Engineer: The target is a putative endonuclease from Halomonas, possibly a single domain of it. The site spans a helical stretch, a strand and nearby loops.

The target sequence is: MNAEQATPHEAPVWHLYLLETAGGALYTGITTDVERRLAEHAAGRGAKALRGKGPLTLRHREPVGSHGDALRREAEIKRLSAAGKRAWLDARATAPGHHEESRCTPS

The starting binder is a nanobody: QLQLVESGGGLVQAGGSLRLSCTASGSTSLQGWFRQGPGKEREFVAVITVSRGSAYYVDSVKGRFTISRDNAKNTLYLQMNSLKSEDTAVYYCAAIRFVKYSSKWYWGKGTRVTVSS

Structure prediction before any mutation:
Amino acid sequence: MNAEQATPHEAPVWHLYLLETAGGALYTGITTDVERRLAEHAAGRGAKALRGKGPLTLRHREPVGSHGDALRREAEIKRLSAAGKRAWLDARATAPGHHEESRCTPS
Amino acid sequence: QLQLVESGGGLVQAGGSLRLSCTASGSTSLQGWFRQGPGKEREFVAVITVSRGSAYYVDSVKGRFTISRDNAKNTLYLQMNSLKSEDTAVYYCAAIRFVKYSSKWYWGKGTRVTVSS
Repeated sequence: MNAEQATPHEAPVWHLYLLETAGGALYTGITTDVERRLAEHAAGRGAKALRGKGPLTLRHREPVGSHGDALRREAEIKRLSAAGKRAWLDARATAPGHHEESRCTPS
Repeated sequence: QLQLVESGGGLVQAGGSLRLSCTASGSTSLQGWFRQGPGKEREFVAVITVSRGSAYYVDSVKGRFTISRDNAKNTLYLQMNSLKSEDTAVYYCAAIRFVKYSSKWYWGKGTRVTVSS
């Protein structure tokens, strides 16, 4: 008899992220843990392309979902030119969908 | 602005130990130590994640240096043992604070460590 209900183990949420090197080059990646991945890159244990490229800046991160979804999202971003990636990041910095700080102070 | 305040630097004999401290004025996601020796570029020393406490080191300090945090005091430490003359440098506390979907490195003013033979 198989009465034991399985304890749900939620699949990890994959994130897309973009890093900028000290020289201004952009790197696109995916991970389940952005903090860990940044630490790995900073220690020189991440992507070979980032070794020796100075302090790395996280320019963007977003939750995506499954690994397959994240791979598709990563491919979309990687197809952008360097200028295209910067324009995409700049548009996000001006926050067209940015929530106004609608701090209700009606008084 | 995130403020990082280092302490604990000084003069020490080779083979000796020092403990550096860094207190942050606000929340961070990643904290670490970098150093700049005479005539050299600033280099990575160690980093620790705030959420899980996972630590990473440059190879030259593995087994000698230990990075740690006191979460309650929002304080970062670097225990430096078996110091060598090549460890002489200004040591900088560094931190990343996520602001929505991005981040910025913040840097302390540095604390000098001199290792004499």

Analyst: All structures and binding effects here are computed, not measured. Numbering runs sequentially along each chain and follows no antibody scheme.

Engineer: Binder S103 lies against target L58, and their backbones share a hydrogen bond. What does S to W at position 103 do?

Analyst: The mutant ranks worse than the start and has no reliable placement on the target. A bulky ring probably cannot fit where the backbones meet.

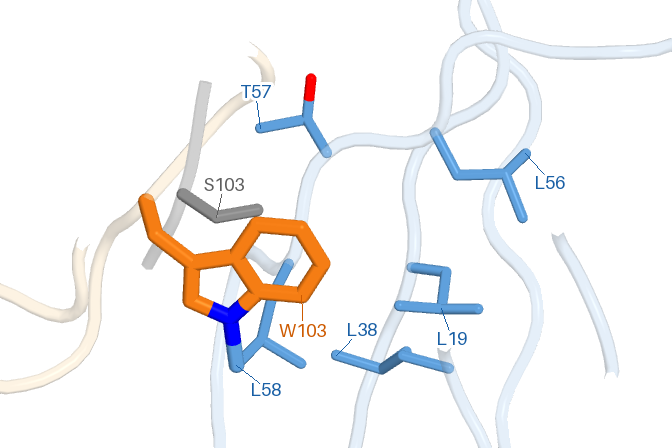
S to W at position 103, with the old side chain gray, the new one orange, and target residues including L38 and L58 blue. Dashes in these pictures mark polar contacts in a single prediction; some don't hold up in repeat predictions, and the text doesn't count them.

Engineer: And S to L at position 103, replacing that same serine beside target L58?

Analyst: It also ranks worse, with no dependable binding geometry. Even leucine may crowd the strand, so serine stays.

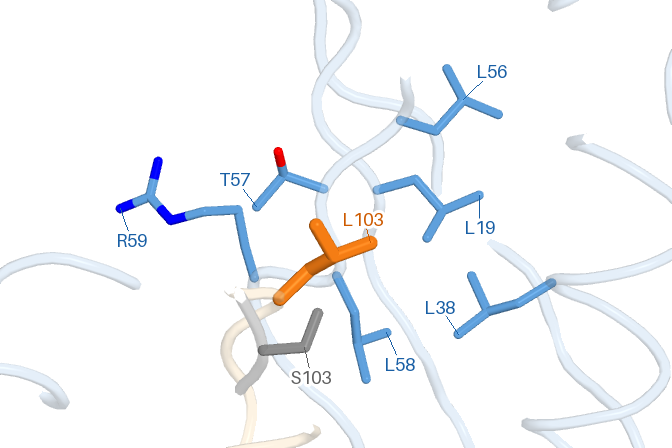
S to L at position 103, overlaid on the earlier pose, near target L38 and L58.

Engineer: Binder L30 rests on target L38 and A39. What about L to G at position 30?

Analyst: That is predicted to impair binding, and the docking becomes uncertain. Removing the side chain likely leaves this hydrophobic part of the helix uncovered.

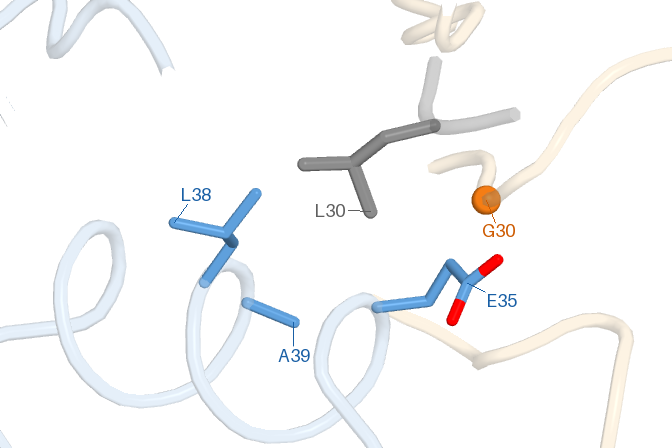
L to G at position 30, with target E35, L38 and A39.

Engineer: Binder Y56 lies across target A39, E40 and A43. How does Y to V at position 56 fare?

Analyst: It is computed to be unfavorable. No clear pose emerges, perhaps because valine is too short to span the surface that the ring covers.

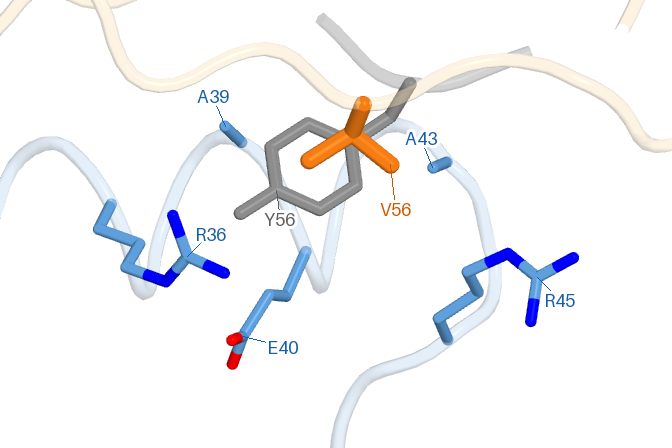
Y to V at position 56, with target A39, E40 and A43.

Engineer: What if that ring over target A39, E40 and A43 gives way to an acid, Y to D at position 56?

Analyst: The mutant ranks worse and cannot be placed with confidence. Aspartate lacks the ring's broad surface, and target E40 may also repel it.

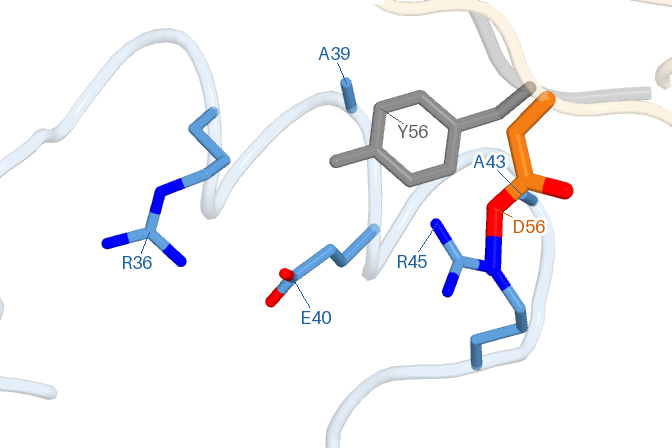
Y to D at position 56, with target A39, E40 and A43.

Engineer: Binder S102 touches target R59. What comes of S to Y at position 102?

Analyst: It ranks about the same. Tyrosine also touches R59, and its extra bulk seems to add little. The start remains the running best.

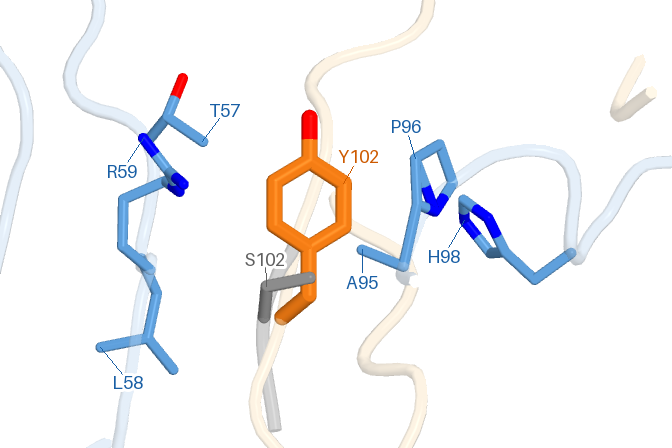
S to Y at position 102, with the old binder overlaid on the new pose, near target R59.

Engineer: Binder W105 hydrogen-bonds to the backbone of target L56. What about W to N at position 105?

Analyst: This is predicted to improve binding and becomes the running best. Asparagine keeps that bond and adds one to target T57, while binder F98 gains contact with target V34. A compact amide, able to both donate and accept hydrogen bonds, plausibly suits this polar edge.

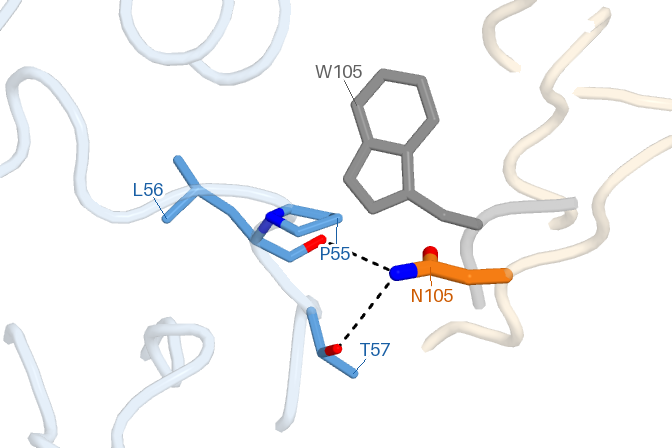
W to N at position 105, with target P55, L56 and T57.

Engineer: In that design, binder R52 forms a salt bridge with target D33. What does R to K at position 52 do?

Analyst: Predicted binding is essentially unchanged. Lysine makes the same bridge, suggesting that either positive group serves. Arginine stays.

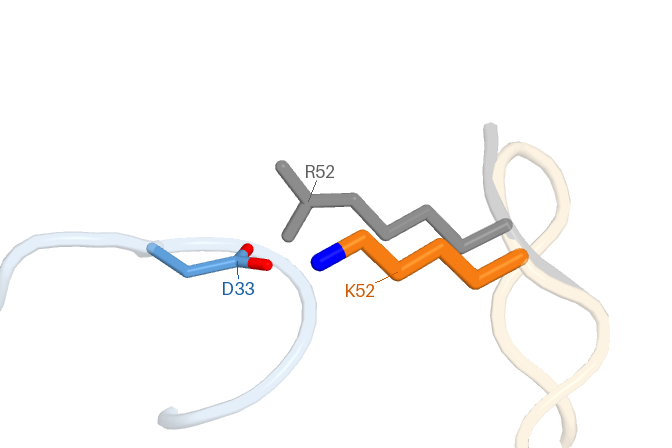
R to K at position 52, with target D33.

Engineer: Binder Y101 makes backbone hydrogen bonds with target H60 and R61, and leans on H60. How about Y to P at position 101?

Analyst: It ranks worse. The R61 bond and H60 packing survive, but the H60 bond goes. Binder F98 also loses target V34, and binder N105 its bond to target T57. Proline is rigid and has no backbone NH, so it probably disturbs the strand pairing.

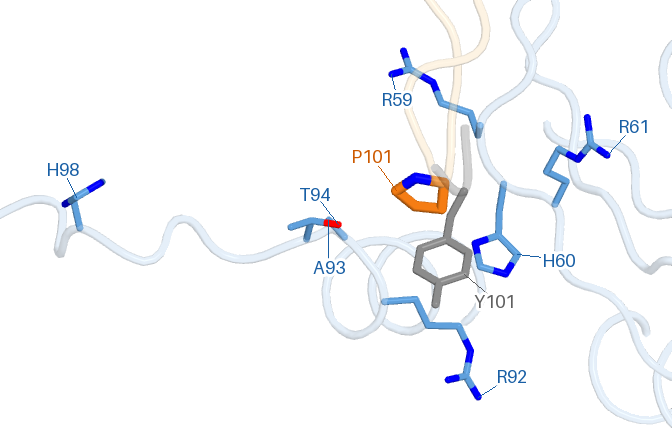
Y to P at position 101, with target R59, H60 and R61.

Engineer: Binder L30 now contacts target E35, L38 and A39. What happens with L to K at position 30?

Analyst: The mutation is predicted to diminish binding sharply, leaving no trustworthy pose. Despite the nearby glutamate, burying a charge against leucine and alanine is likely costly.

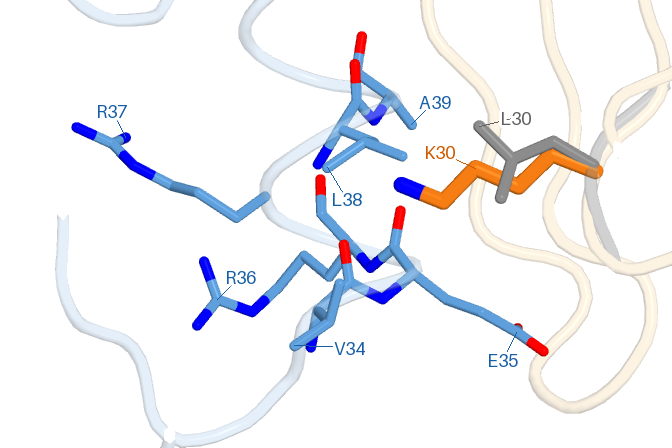
L to K at position 30, overlaid on the earlier pose, near target E35, L38 and A39.

Engineer: Binder F98 sits among target V34, E35, L38, L58 and R61. What about F to Q at position 98?

Analyst: That ranks far worse, and its placement is unresolved. A polar amide probably cannot replace a hydrophobic ring that bridges helix and strand.

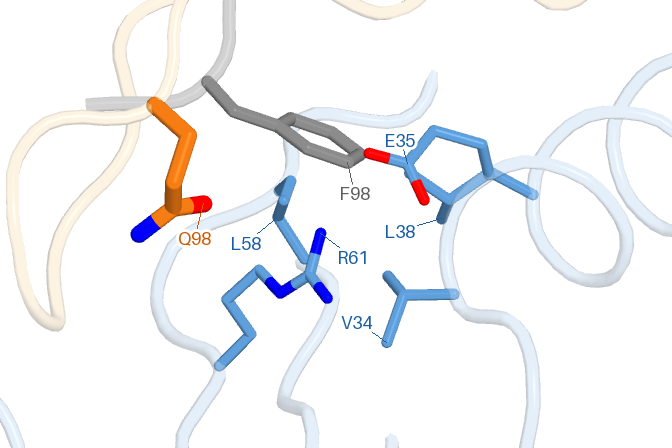
F to Q at position 98, with target V34, E35, L38, L58 and R61.

Engineer: Binder S103 now touches target L58 and bonds to its backbone through both main chain and hydroxyl. How does S to G at position 103 fare?

Analyst: It ranks far better and is carried forward. Glycine retains the main-chain bond, and binder Y101 gains contact with target H98, although binder N105 loses its bond to target T57. Given the tryptophan and leucine results, space seems tight here, and having no side chain may let the backbones settle together.

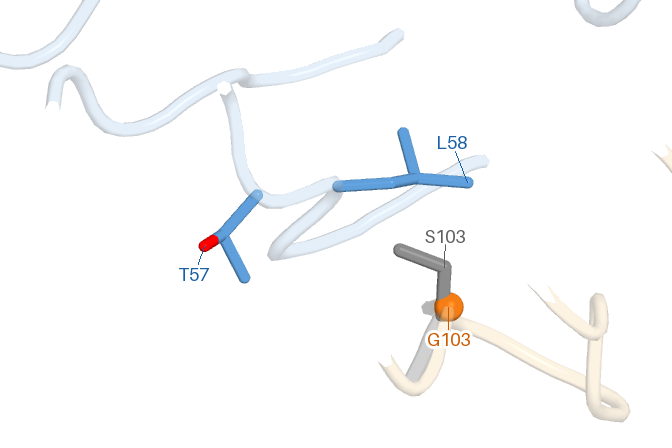
S to G at position 103, with target T57 and L58.

Engineer: Binder S29 only grazes target E35. What does S to G at position 29 do?

Analyst: It is computed to be about neutral, so it is not kept. Glycine hardly reaches E35 either. Binder N105 regains its bond to target T57 while binder F98 loses target V34, changes that may offset each other.

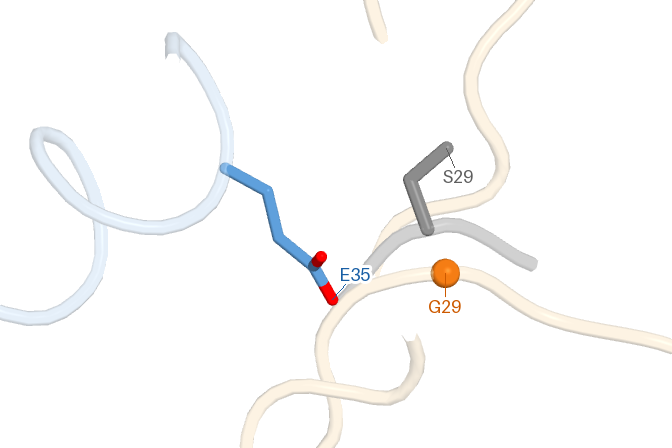
S to G at position 29, with target E35.

Engineer: Binder N105 bonds to the backbone of target L56. And N to T at position 105?

Analyst: That is computed to be strongly unfavorable. The binder shifts, and threonine instead lies against target R103 and bonds to its backbone. Asparagine and tryptophan both offer a side-chain NH that reaches L56, whereas threonine's hydroxyl may fall short.

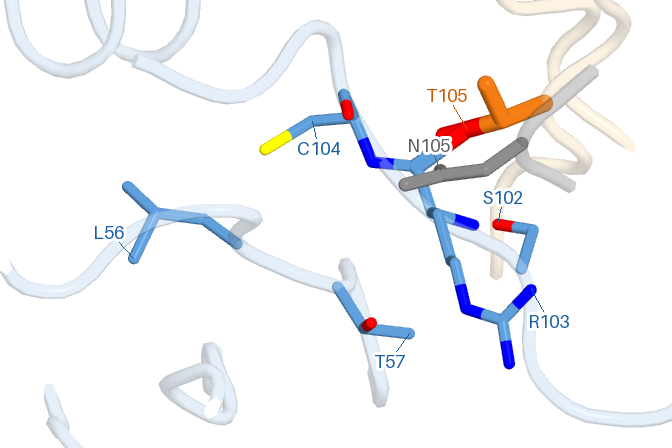
N to T at position 105, with target L56, T57 and R103.

Engineer: Binder K104 has no consistent partner on the target. What about K to I at position 104?

Analyst: The ranking hardly moves, and lysine stays. Isoleucine just brushes target E101, so this side chain appears peripheral.

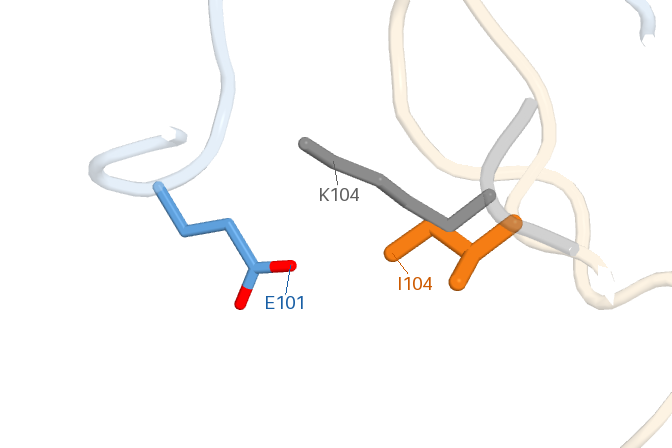
K to I at position 104, with target E101.

Engineer: Binder S29 still makes only marginal contact with target E35. What comes of S to N at position 29?

Analyst: It is predicted to boost binding and joins the running best. Asparagine rests against E35 and hydrogen-bonds to it, probably because it reaches farther than serine or glycine.

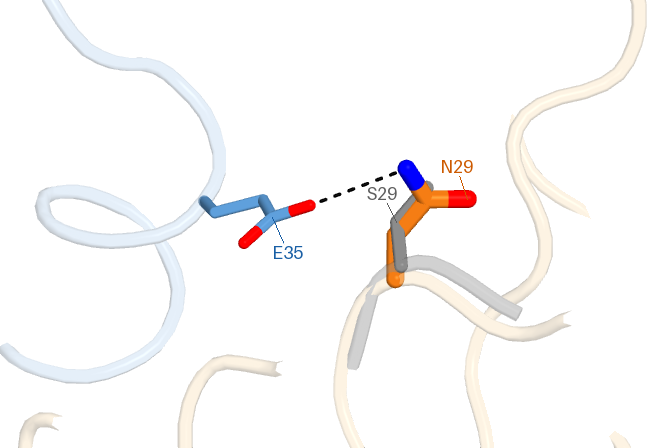
S to N at position 29, with target E35.

Engineer: Binder K100 hydrogen-bonds through its backbone to target R61. How about K to S at position 100?

Analyst: The mutant ranks roughly level with the running best and is set aside. The bond persists, presumably because it needs no particular side chain.

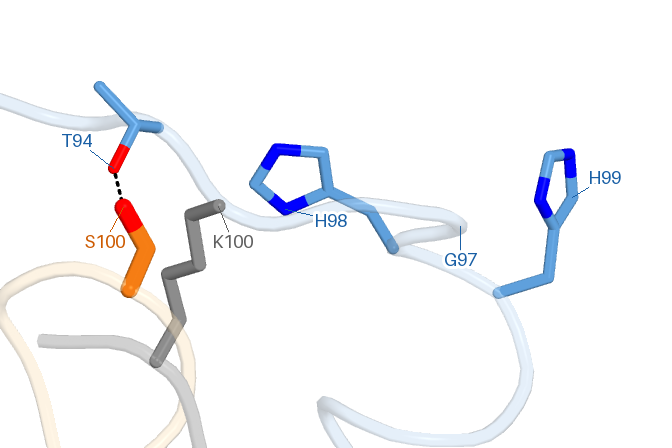
K to S at position 100, with target G97, H98 and H99.

Engineer: Binder F98 still contacts target V34, E35, L38, L58 and R61. What does F to N at position 98 do?

Analyst: It is predicted to impair binding greatly. Asparagine bonds to E35 and touches R61 but loses the three hydrophobic partners. Binder N29 and the backbones of binder V50 and S51 also lose their bonds to target E35. Binder Y101 gains a bond to target H60 and binder N105 a contact with target T57, but these apparently cannot make up for the ring.

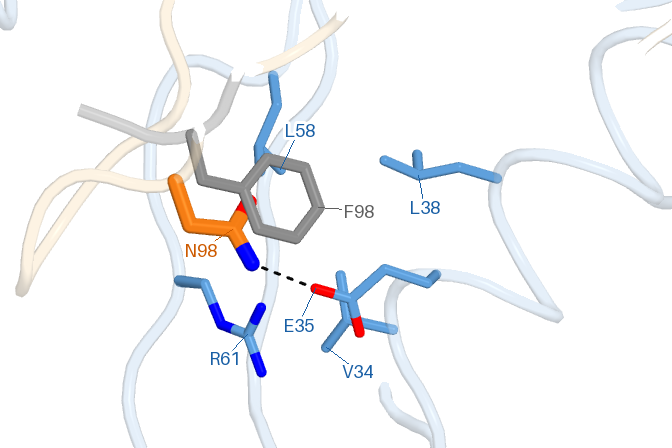
F to N at position 98, with target V34, E35, L38, L58 and R61.

Engineer: Which design ranks best overall?

Analyst: The one combining W to N at position 105, S to G at position 103 and S to N at position 29. It ranks far better than the start, and its interface is predicted with confidence.

Its sequence is: QLQLVESGGGLVQAGGSLRLSCTASGSTNLQGWFRQGPGKEREFVAVITVSRGSAYYVDSVKGRFTISRDNAKNTLYLQMNSLKSEDTAVYYCAAIRFVKYSGKNYWGKGTRVTVSS

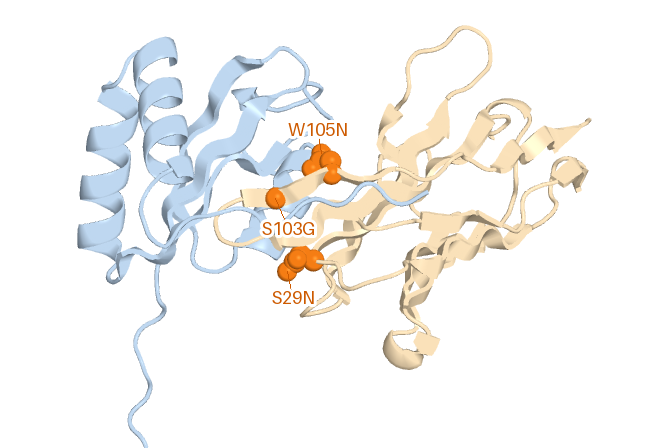
The whole final complex, with the target pale blue, the binder pale orange, and side chains that differ from the start as orange spheres.

Engineer: So what does this target want from a binder?

Analyst: The predictions favor hydrophobic cover for the helix, with leucine at binder position 30, tyrosine at 56, and phenylalanine at 98 reaching across to the strand. Along the strand they favor backbone pairing through binder Y101 and G103, with no side chain at 103. At the edges they favor asparagines, at 29 to reach target E35 and at 105 to reach the backbone of target L56.

Binder positions 100, 102 and 104 each tolerate the one substitution tried, and either arginine or lysine at 52 pairs with target D33. The predictions argue against bulk at 103, proline at 101, threonine at 105, a polar amide at 98, and smaller or charged residues at 30 and 56.